# Fitting a nanobody to an antibiotic biosynthesis monooxygenase

A surface that mixes oily and charged side chains poses a chemical dilemma: covering the oily ones is favorable, but burying a charge without a partner is costly. This site on an antibiotic biosynthesis monooxygenase from Actinomycetes is such a surface, and the binder is a nanobody of 122 residues.

Target sequence: MEGPAGPRRPPVLHHHPGLNMIGRLMTMTAHPGKGGALAAVLLRVADRLHSFPGCEIYLISQDTADPDTVHVTEVWQDEASAQAALAAPSRADGPSPAEVLALLSSPPHRTDLTVLGGVGLPTADGQP

Starting nanobody: QVQLVESGGGLVQAGGSLRLSCAASGLTLSNYDLGWFRQAPGKEREFVAAIKTDGSTEYADSVKGRFTISRDNSKNTQYLQMNSLKPEDTAVYYCAAYRASIFSLYDLEVYWGQGTQVTVSS

A model of the two together, with the target as the first chain:
């Protein structure tokens, strides 16, 4: 848990209470012809998440088979970080949730994930 | 159980006024941004008006100066006052209560009402 700083780290065979990252896969379908607008709004959201504590991945992808379907792949450092982001209040000068809601033709689909690892993920000490 | 129930829709002549109400049960509206959206037959749902928790408001250009959104937290209800109605305002109107930050917009906590028909005759 407090294993941040040290000249040498032990091998990554350890258990660490904060190593259980969570993931989510969101599928969002826009009205016909509005996939690009949906993606643009979500990319503005992603840009603002650049510095948000505990947000490790927030990836916006357009479905190549259906350009009106956008997938959001996310990885959070832990459940608390994801909950903090969800519970944060809206801001008057931020992106408009109403804009996203108006673009969707159906409710978003969410798949919750346990992150098992991979390339491009931060280590326990916060290094890529 | 969370419910949002719209009322106040109906038939009105052009130039007239209607006041839509949206009463909530199962949640406290003061904790949410509130909005109205509308959908005309054969058209996509579009934004009409919003009032945020800090009291700031936003309106679609097509309704600015004619529509006013408000909330009454003591009655757990939001309102849309619609004045100077035009035939192009004809639609099903939906209220919404939602809570999100710019950091979790895709995973909104959002509740919708069932919709109420507004018909504006010429």
């Amino acid at each position: 848990m407090e294993g941040p700083a040290g000249p040498r780290r032990p091998p990554v065979l350890h258990h660490h209470p904060g190593l259980n990252m969570i993931g989510r896969l969101m599928t969002m379908t826009a009205h016909p012809g509005k996939g690009g607008a949906l993606a643009a709004v979500l990319l503005r959201v992603a840009d603002r998440l650049h510095s948000f504590p505990g947000c490790e991945i927030y990836l916006i992808s357009q479905d190549t088979a259906d350009p009106d379907t956008v997938h959001v792949t996310e990885v959070w450092q832990d459940e608390a970080s994801a909950q903090a982001a969800l519970a944060a209040p809206s801001r008057a000068d931020g992106p408009s949730p109403a804009e996203v809601l108006a673009l969707l033709s159906s409710p978003p689909h969410r798949t919750d994930l346990t992150v098992l690892g991979g390339v491009g993920l931060p280590t326990a000490d916060g290094q890529p | 159980q969370v419910q949002l129930v719209e009322s106040g829709g109906g038939l009105v002549q052009a130039g007239g006024s209607l006041r839509l109400s949206c009463a909530a049960s199962g949640l406290t509206l003061s904790n949410y941004d509130l909005g109205w959206f509308r959908q005309a037959p054969g058209k996509e749902r579009e934004f009409v008006a919003a009032i945020k928790t800090d009291g700031s408001t936003e309106y679609a250009d097509s309704v600015k100066g004619r529509f006013t959104i408000s909330r009454d937290n003591s009655k757990n209800t939001q309102y849309l006052q619609m004045n100077s109605l035009k035939p192009e305002d004809t639609a099903v109107y939906y209220c919404a209560a939602y809570r999100a930050s710019i950091f979790s917009l895709y995973d909104l906590e959002v509740y919708w009402g069932q919709g109420t028909q507004v018909t504006v005759s010429s």

All structures here, and all verdicts on whether binding rises, falls or holds, are computed rather than measured. Numbering is sequential along each chain and follows no antibody scheme. Every mutation is in the binder and is made on the running best, initially the starting nanobody.

## S104Y

What happens when a small serine in the third binding loop, CDR3, becomes a bulky tyrosine? The starting nanobody has no reliable placement on the target, so the serine's partners are unknown.

The mutation is predicted to be harmless, but brings no gain and is dropped. The variant's placement is also uncertain, leaving no contacts to interpret.

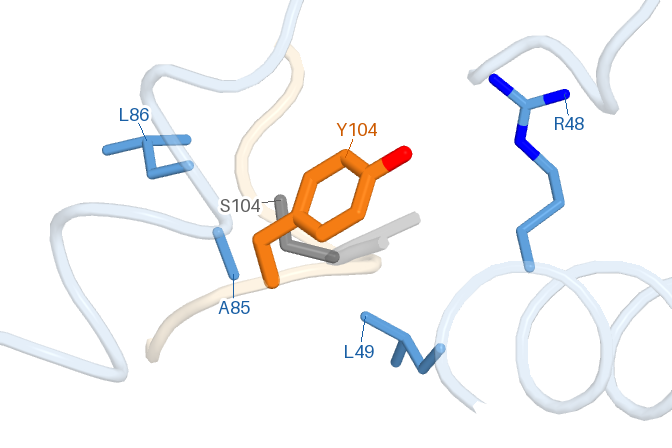
S104Y near target R48, L49, A85 and L86, with the old side chain gray, the new one orange and target residues blue. Each close-up shows one of several predicted models, with close polar atoms joined by dashes; the text goes by what most predictions agree on, which may be fewer bonds.

## Y98N

Can a small, polar asparagine replace this CDR3 tyrosine, whose contacts are likewise undefined?

The variant underperforms in silico, so tyrosine stays. Losing the ring may remove useful packing surface, but neither design docks clearly enough to show it.

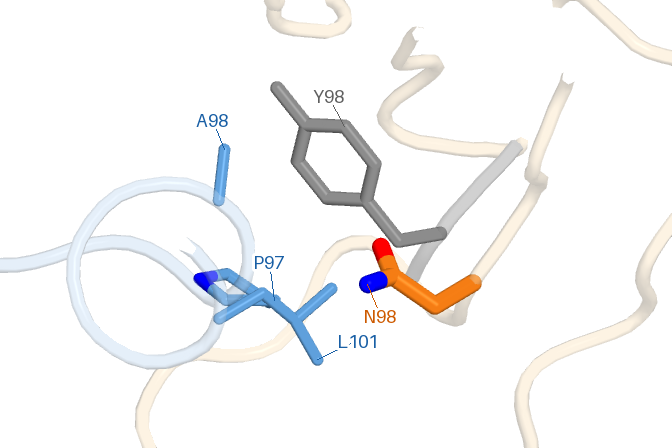
Y98N beside target P97, A98 and L101.

## S101N and Y106R

What comes of putting an amide and a positive charge into CDR3, in place of a serine and a tyrosine with no established partners?

By the model, the variant is about as likely to bind as the start, which remains the running best. No dependable binding geometry emerges.

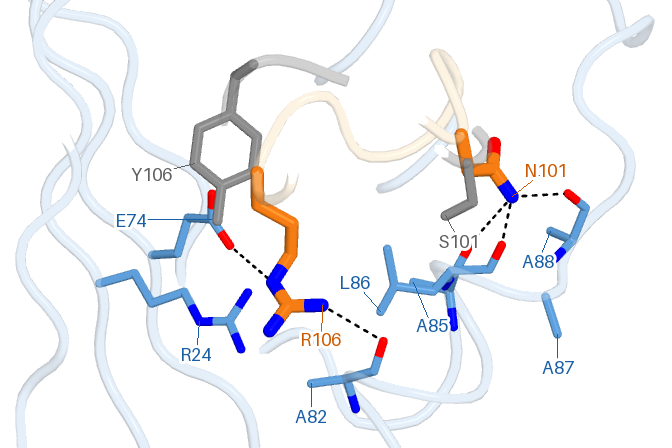
S101N and Y106R, with the old binder overlaid on the new pose, near target R24, E74 and L86.

## A100I and L108W

How does CDR3 fare with two larger hydrophobic side chains? Neither the alanine nor the leucine has contacts that can be assigned.

This variant is predicted to bind more tightly and becomes the running best. It has a defined pose, in which binder I100 rests on target P97 and L101, and binder W108 meets target V100, L104 and P108. The extra nonpolar surface probably anchors the loop, though this comparison cannot divide the credit.

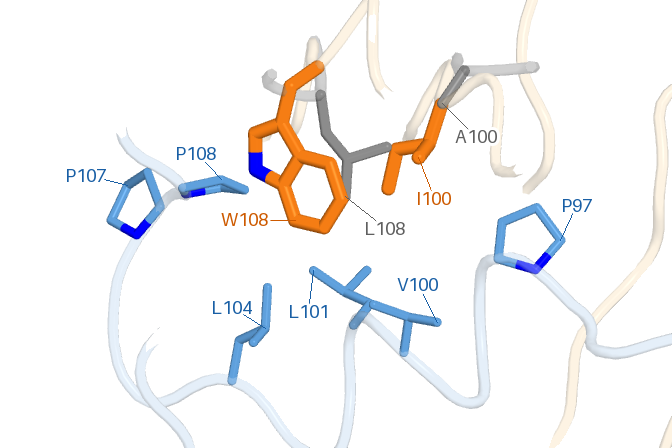
A100I and L108W, with the old binder overlaid on the new pose, among target P97, V100, L101, L104 and P108.

## A50Q and Y98F

Binder A50, in CDR2, grazes target A98, while binder Y98 lies against target P97 and L101. What if the first grows into glutamine and the second loses its hydroxyl?

The pair is predicted to be severely damaging and is discarded. The nanobody no longer settles into a clear position. Glutamine may crowd the interface, or the hydroxyl may matter, but the two effects cannot be separated.

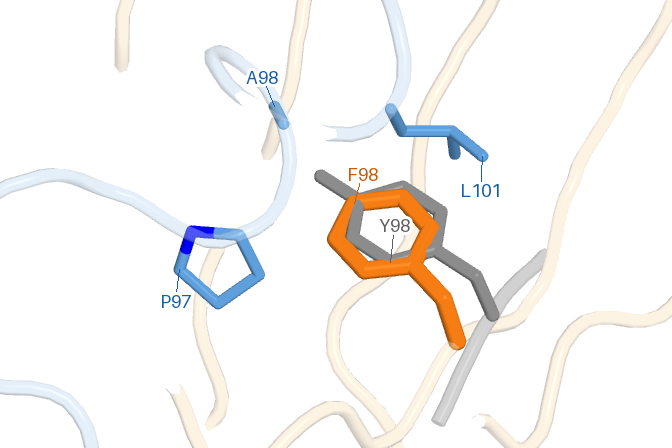
Y98F next to target P97, A98 and L101.

## F103I and W108L

In CDR3, F103 touches target R48, L49, A85 and A88, and W108 covers target V100, L104 and P108. What follows when both rings give way to branched aliphatic side chains?

Predicted binding is weaker, and the running best keeps its rings. Binder I103 meets target L49, W76 and A85 and makes a backbone hydrogen bond to target Y58. However, binder L108 reaches only target P108, and binder I102 loses target P95. Lost packing plausibly outweighs the new bond, though either mutation could be responsible.

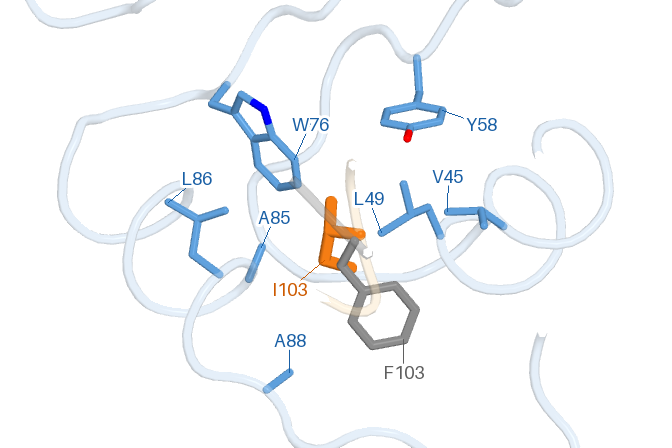
F103I amid target L49, Y58, W76 and A85.

## I102L

Binder I102, in CDR3, sits against target V45, P95, S96 and V100. Does it matter if its branch point moves one carbon outward, making leucine?

The variant outperforms the running best in silico by a wide margin and replaces it. Leucine keeps those partners, adds target P97 and forms a backbone hydrogen bond to target Y58. Nearby, binder S104 gains a hydrogen bond to target R24 and contact with target L86, while binder L105 reaches target V72. Since leucine and isoleucine are the same size, shape is the likely cause: less bulk beside the backbone may let the whole loop seat better.

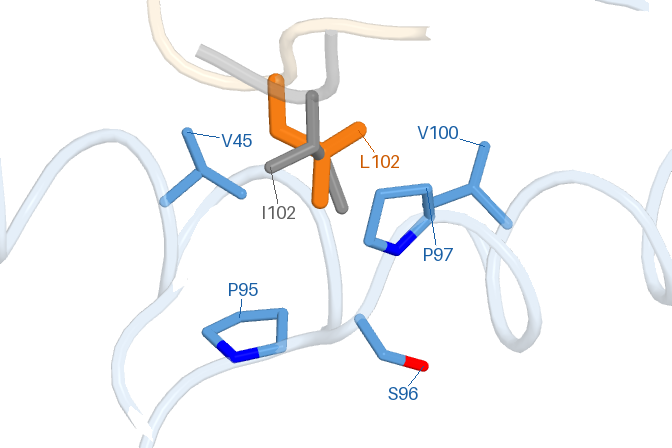
I102L surrounded by target V45, P95, S96, P97 and V100.

## F103L

The CDR3 ring of F103 now lies against target V45, R48 and L49. How does leucine do in its place?

It is predicted to be tolerated, though it is not adopted. Leucine retains only target L49, which suggests that the ring's wider contacts add little here.

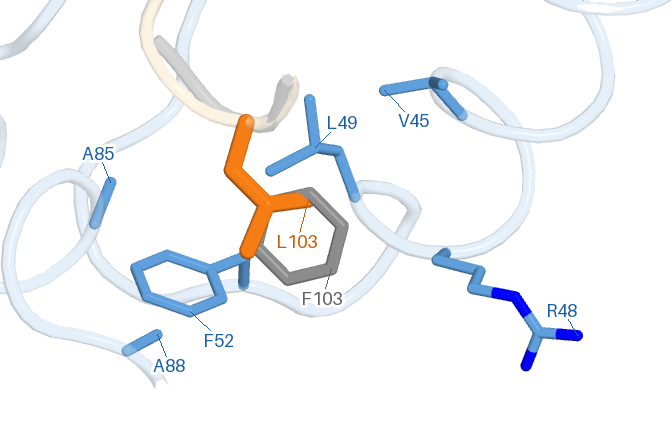
F103L near target V45, R48, L49 and F52.

## W108L

Binder W108 now spans target M26, M28, V100, L104 and P108. What is the effect of returning this CDR3 position alone to leucine?

The variant is far less likely to bind, by the model, and tryptophan stays. Leucine holds only target P108. In addition, binder L105 loses target M26, and binder Y106 loses its backbone hydrogen bond to target R110. A large side chain apparently both fills this hydrophobic patch and braces the neighboring loop.

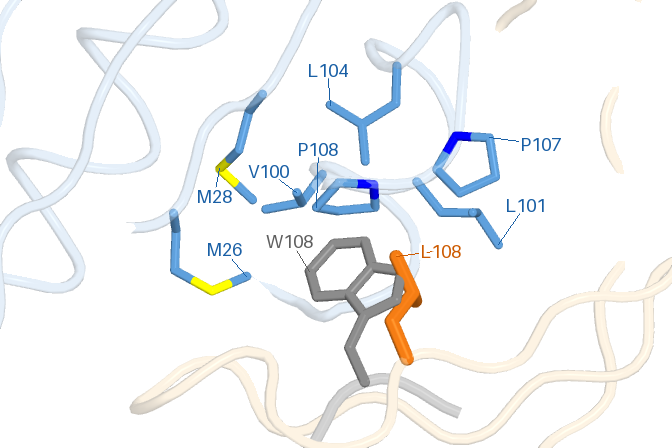
W108L facing target M26, M28, V100, L104 and P108.

## A50V

At this stage, A50 in CDR2 makes no lasting contact with the target. What does a somewhat larger valine do there?

Predicted binding is essentially unchanged, so alanine is retained. Valine finds no steady partner either, which may explain the indifference. Binder framework residue E44 loses contact with target H31 at no evident cost.

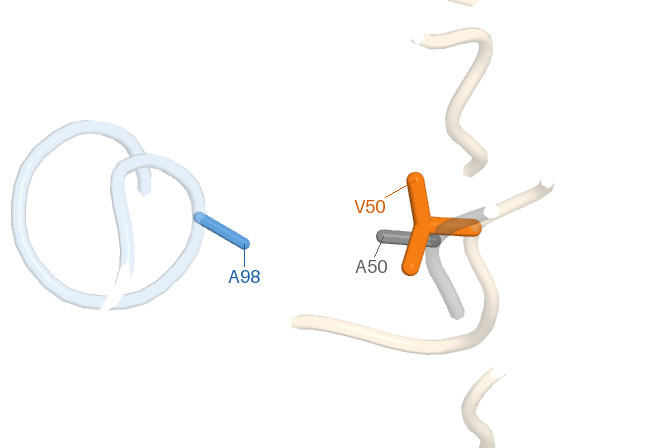
A50V shown with target A98.

## S104I

Binder S104, in CDR3, hydrogen-bonds to target R24 and touches target L86. What results from trading its hydroxyl for the hydrocarbon bulk of isoleucine?

The mutation is predicted to be harmful and is left behind. Isoleucine contacts target W76, A82 and L86, but the bond to the arginine is gone. In this pose, the polar interaction seems worth more than added packing. The harmless S104Y came before there was a defined pose to disturb.

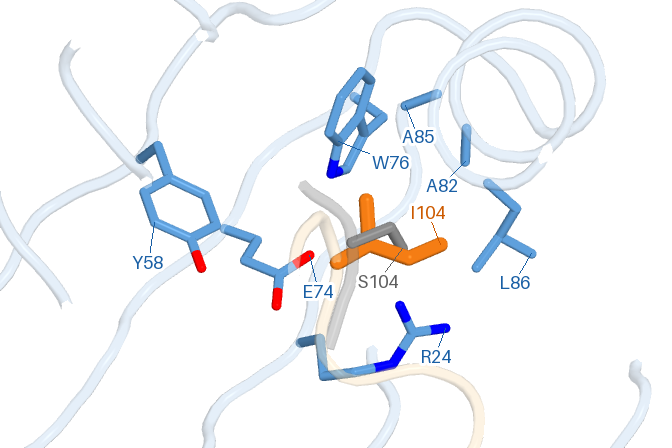
S104I among target R24, W76, A82 and L86.

## W108F

Can phenylalanine stand in for the CDR3 tryptophan that covers target M26, M28, V100, L104 and P108?

In silico the two perform about equally, and tryptophan is kept. Phenylalanine preserves these contacts except target M26, although binder L105 loses target M28. Set beside the leucine result, this suggests that either aromatic side chain is broad enough to span the patch.

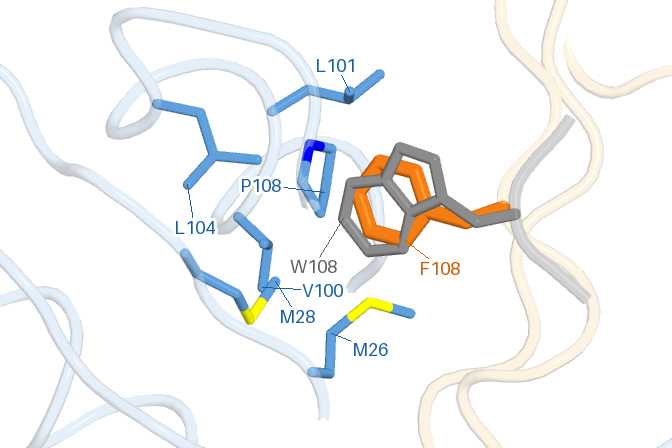
W108F against target M26, M28, V100, L104 and P108.

## T53R and F103L

Binder T53, in CDR2, has no consistent target partner, whereas F103 touches target V45, R48 and L49. What happens with arginine at the first position and leucine at the second?

Together they are predicted to be harmless, and the running best stands. The arginine stays unengaged, and leucine again keeps only target L49, in line with its neutral result alone.

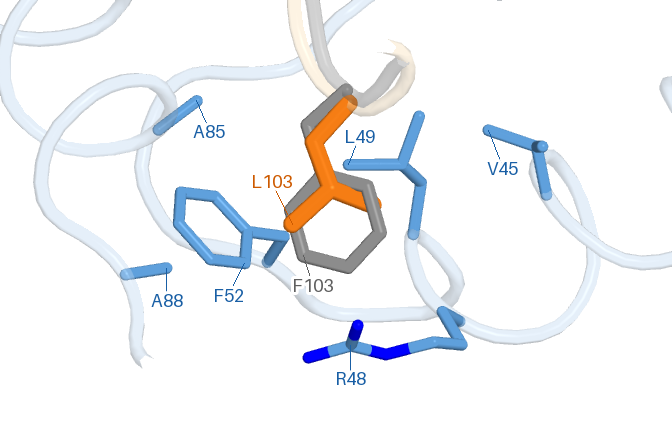
F103L beside target V45, R48 and L49.

## Y106K

Binder Y106, in CDR3, lies against target R24, L86 and R110, with a backbone hydrogen bond to the last. How does a positive lysine fare beside these arginines?

The model finds it about as likely to bind, and it is not carried forward. Lysine keeps the backbone bond, touches target R24 and L86, and forms a salt bridge with target E79. That gain may be offset by lost packing against target R110 and between binder W112 and target L101.

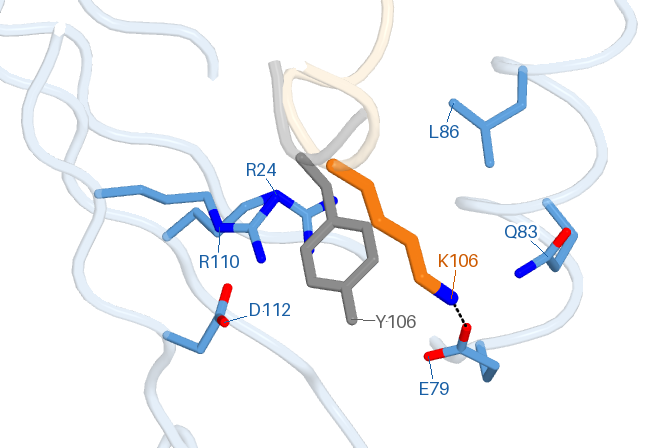
Y106K near target R24, E79, L86 and R110.

## Y106E

What if the same tyrosine, resting on target R24, L86 and R110, becomes a negative glutamate?

This too is predicted to be tolerated, without displacing the running best. Glutamate keeps the backbone bond and the contacts with target R24 and L86. It hydrogen-bonds to target Q83 but sits near the like charge of target E79. Binder L102, W108 and W112 lose target S96, V100 and L101, respectively. Tolerance of either charge suggests that the backbone matters more here than the side chain.

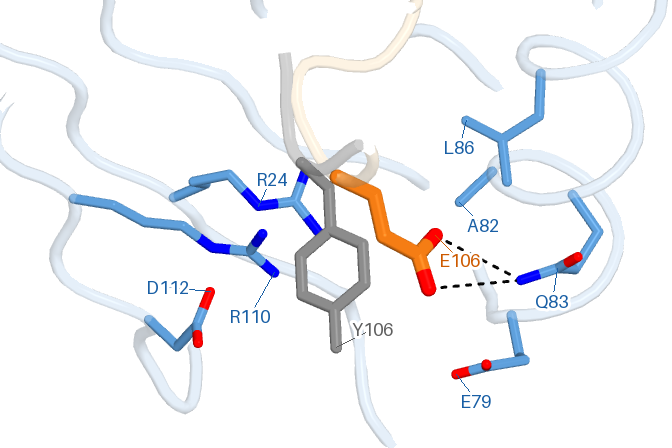
Y106E among target R24, E79, Q83, L86 and R110.

## F103L and Y106D

Binder F103 contacts target V45, R48 and L49, and binder Y106 contacts target R24, L86 and R110. How do leucine and aspartate compare with these two CDR3 rings?

Computed binding holds roughly level, and neither mutation is kept. Leucine touches target R48 and L49. Aspartate retains the backbone bond and forms salt bridges with target R24 and R110. Those bridges may merely repay the cost of stripping water from the charges.

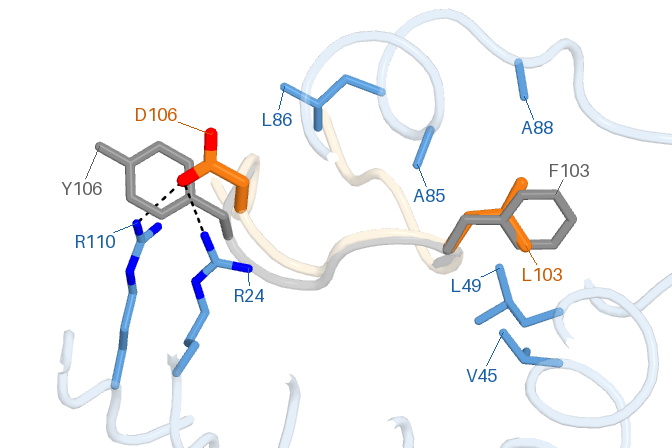
F103L and Y106D with target R24, L49, L86 and R110.

## K52N and D107E

Binder K52, in CDR2, only brushes target S90, and binder D107, in CDR3, leans on target L86. What comes of swapping the lysine for a neutral amide and lengthening the acid?

The combination is predicted to be advantageous and becomes the running best. Binder N52 lies against target R91 and hydrogen-bonds to it, while binder D33, in CDR1, gains a salt bridge to the same arginine. Binder E107 just skims target L86 and R110. Elsewhere, binder F103 gains target S90 and binder Y106 loses target L86. Removing lysine's positive charge may let the arginine approach, but neither mutation is tested alone.

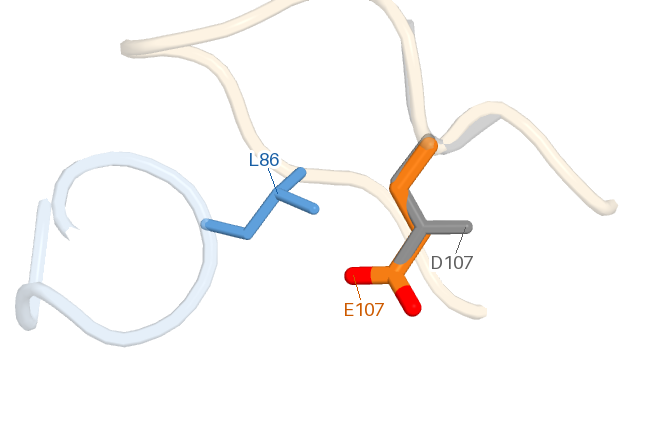
D107E beside target L86.

## The design with K52N, A100I, I102L, D107E and L108W

The overall best design carries these five mutations. It is predicted to bind far more tightly than the start, with a confidently modelled interface.

Final sequence: QVQLVESGGGLVQAGGSLRLSCAASGLTLSNYDLGWFRQAPGKEREFVAAINTDGSTEYADSVKGRFTISRDNSKNTQYLQMNSLKPEDTAVYYCAAYRISLFSLYEWEVYWGQGTQVTVSS

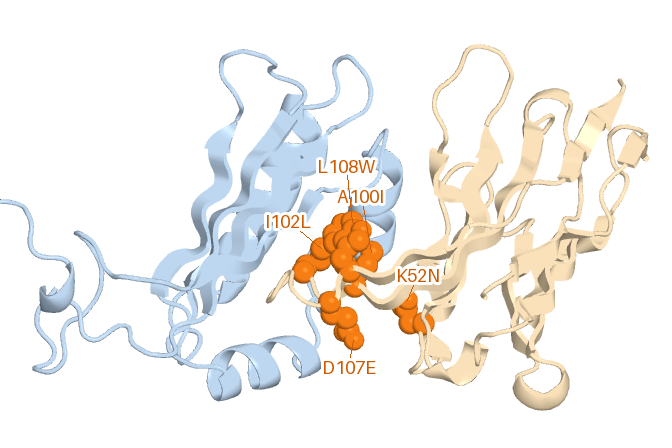
The whole final complex, with the target pale blue, the binder pale orange and the side chains that differ from the start as orange spheres.

## What this target wants from a binder

The predictions favor a largely hydrophobic CDR3 held in register by hydrogen bonds. The clearest preferences are leucine at binder position 102, against target V45 and the stretch from P95 to V100, and an aromatic residue at binder position 108, over target M28, L104 and P108. Binder Y98 and I100 cover target P97 and L101, and serine suits binder position 104, where it bonds to target R24.

Backbone hydrogen bonds link binder positions 102, 105 and 106 to target Y58, E74 and R110, respectively. Outside CDR3, binder D33 and N52 offer target R91 an acid and a neutral amide. There is also some latitude in the binder: position 103 accepts phenylalanine or leucine, and position 106 accepts either charge, though new salt bridges there bring no predicted gain.

The predictions argue against leucine at binder position 108, isoleucine at 102 or 104, asparagine at 98, and A50Q combined with Y98F. They favor hydrophobic side chains whose shape fits the surface and leaves the loop's hydrogen bonds intact.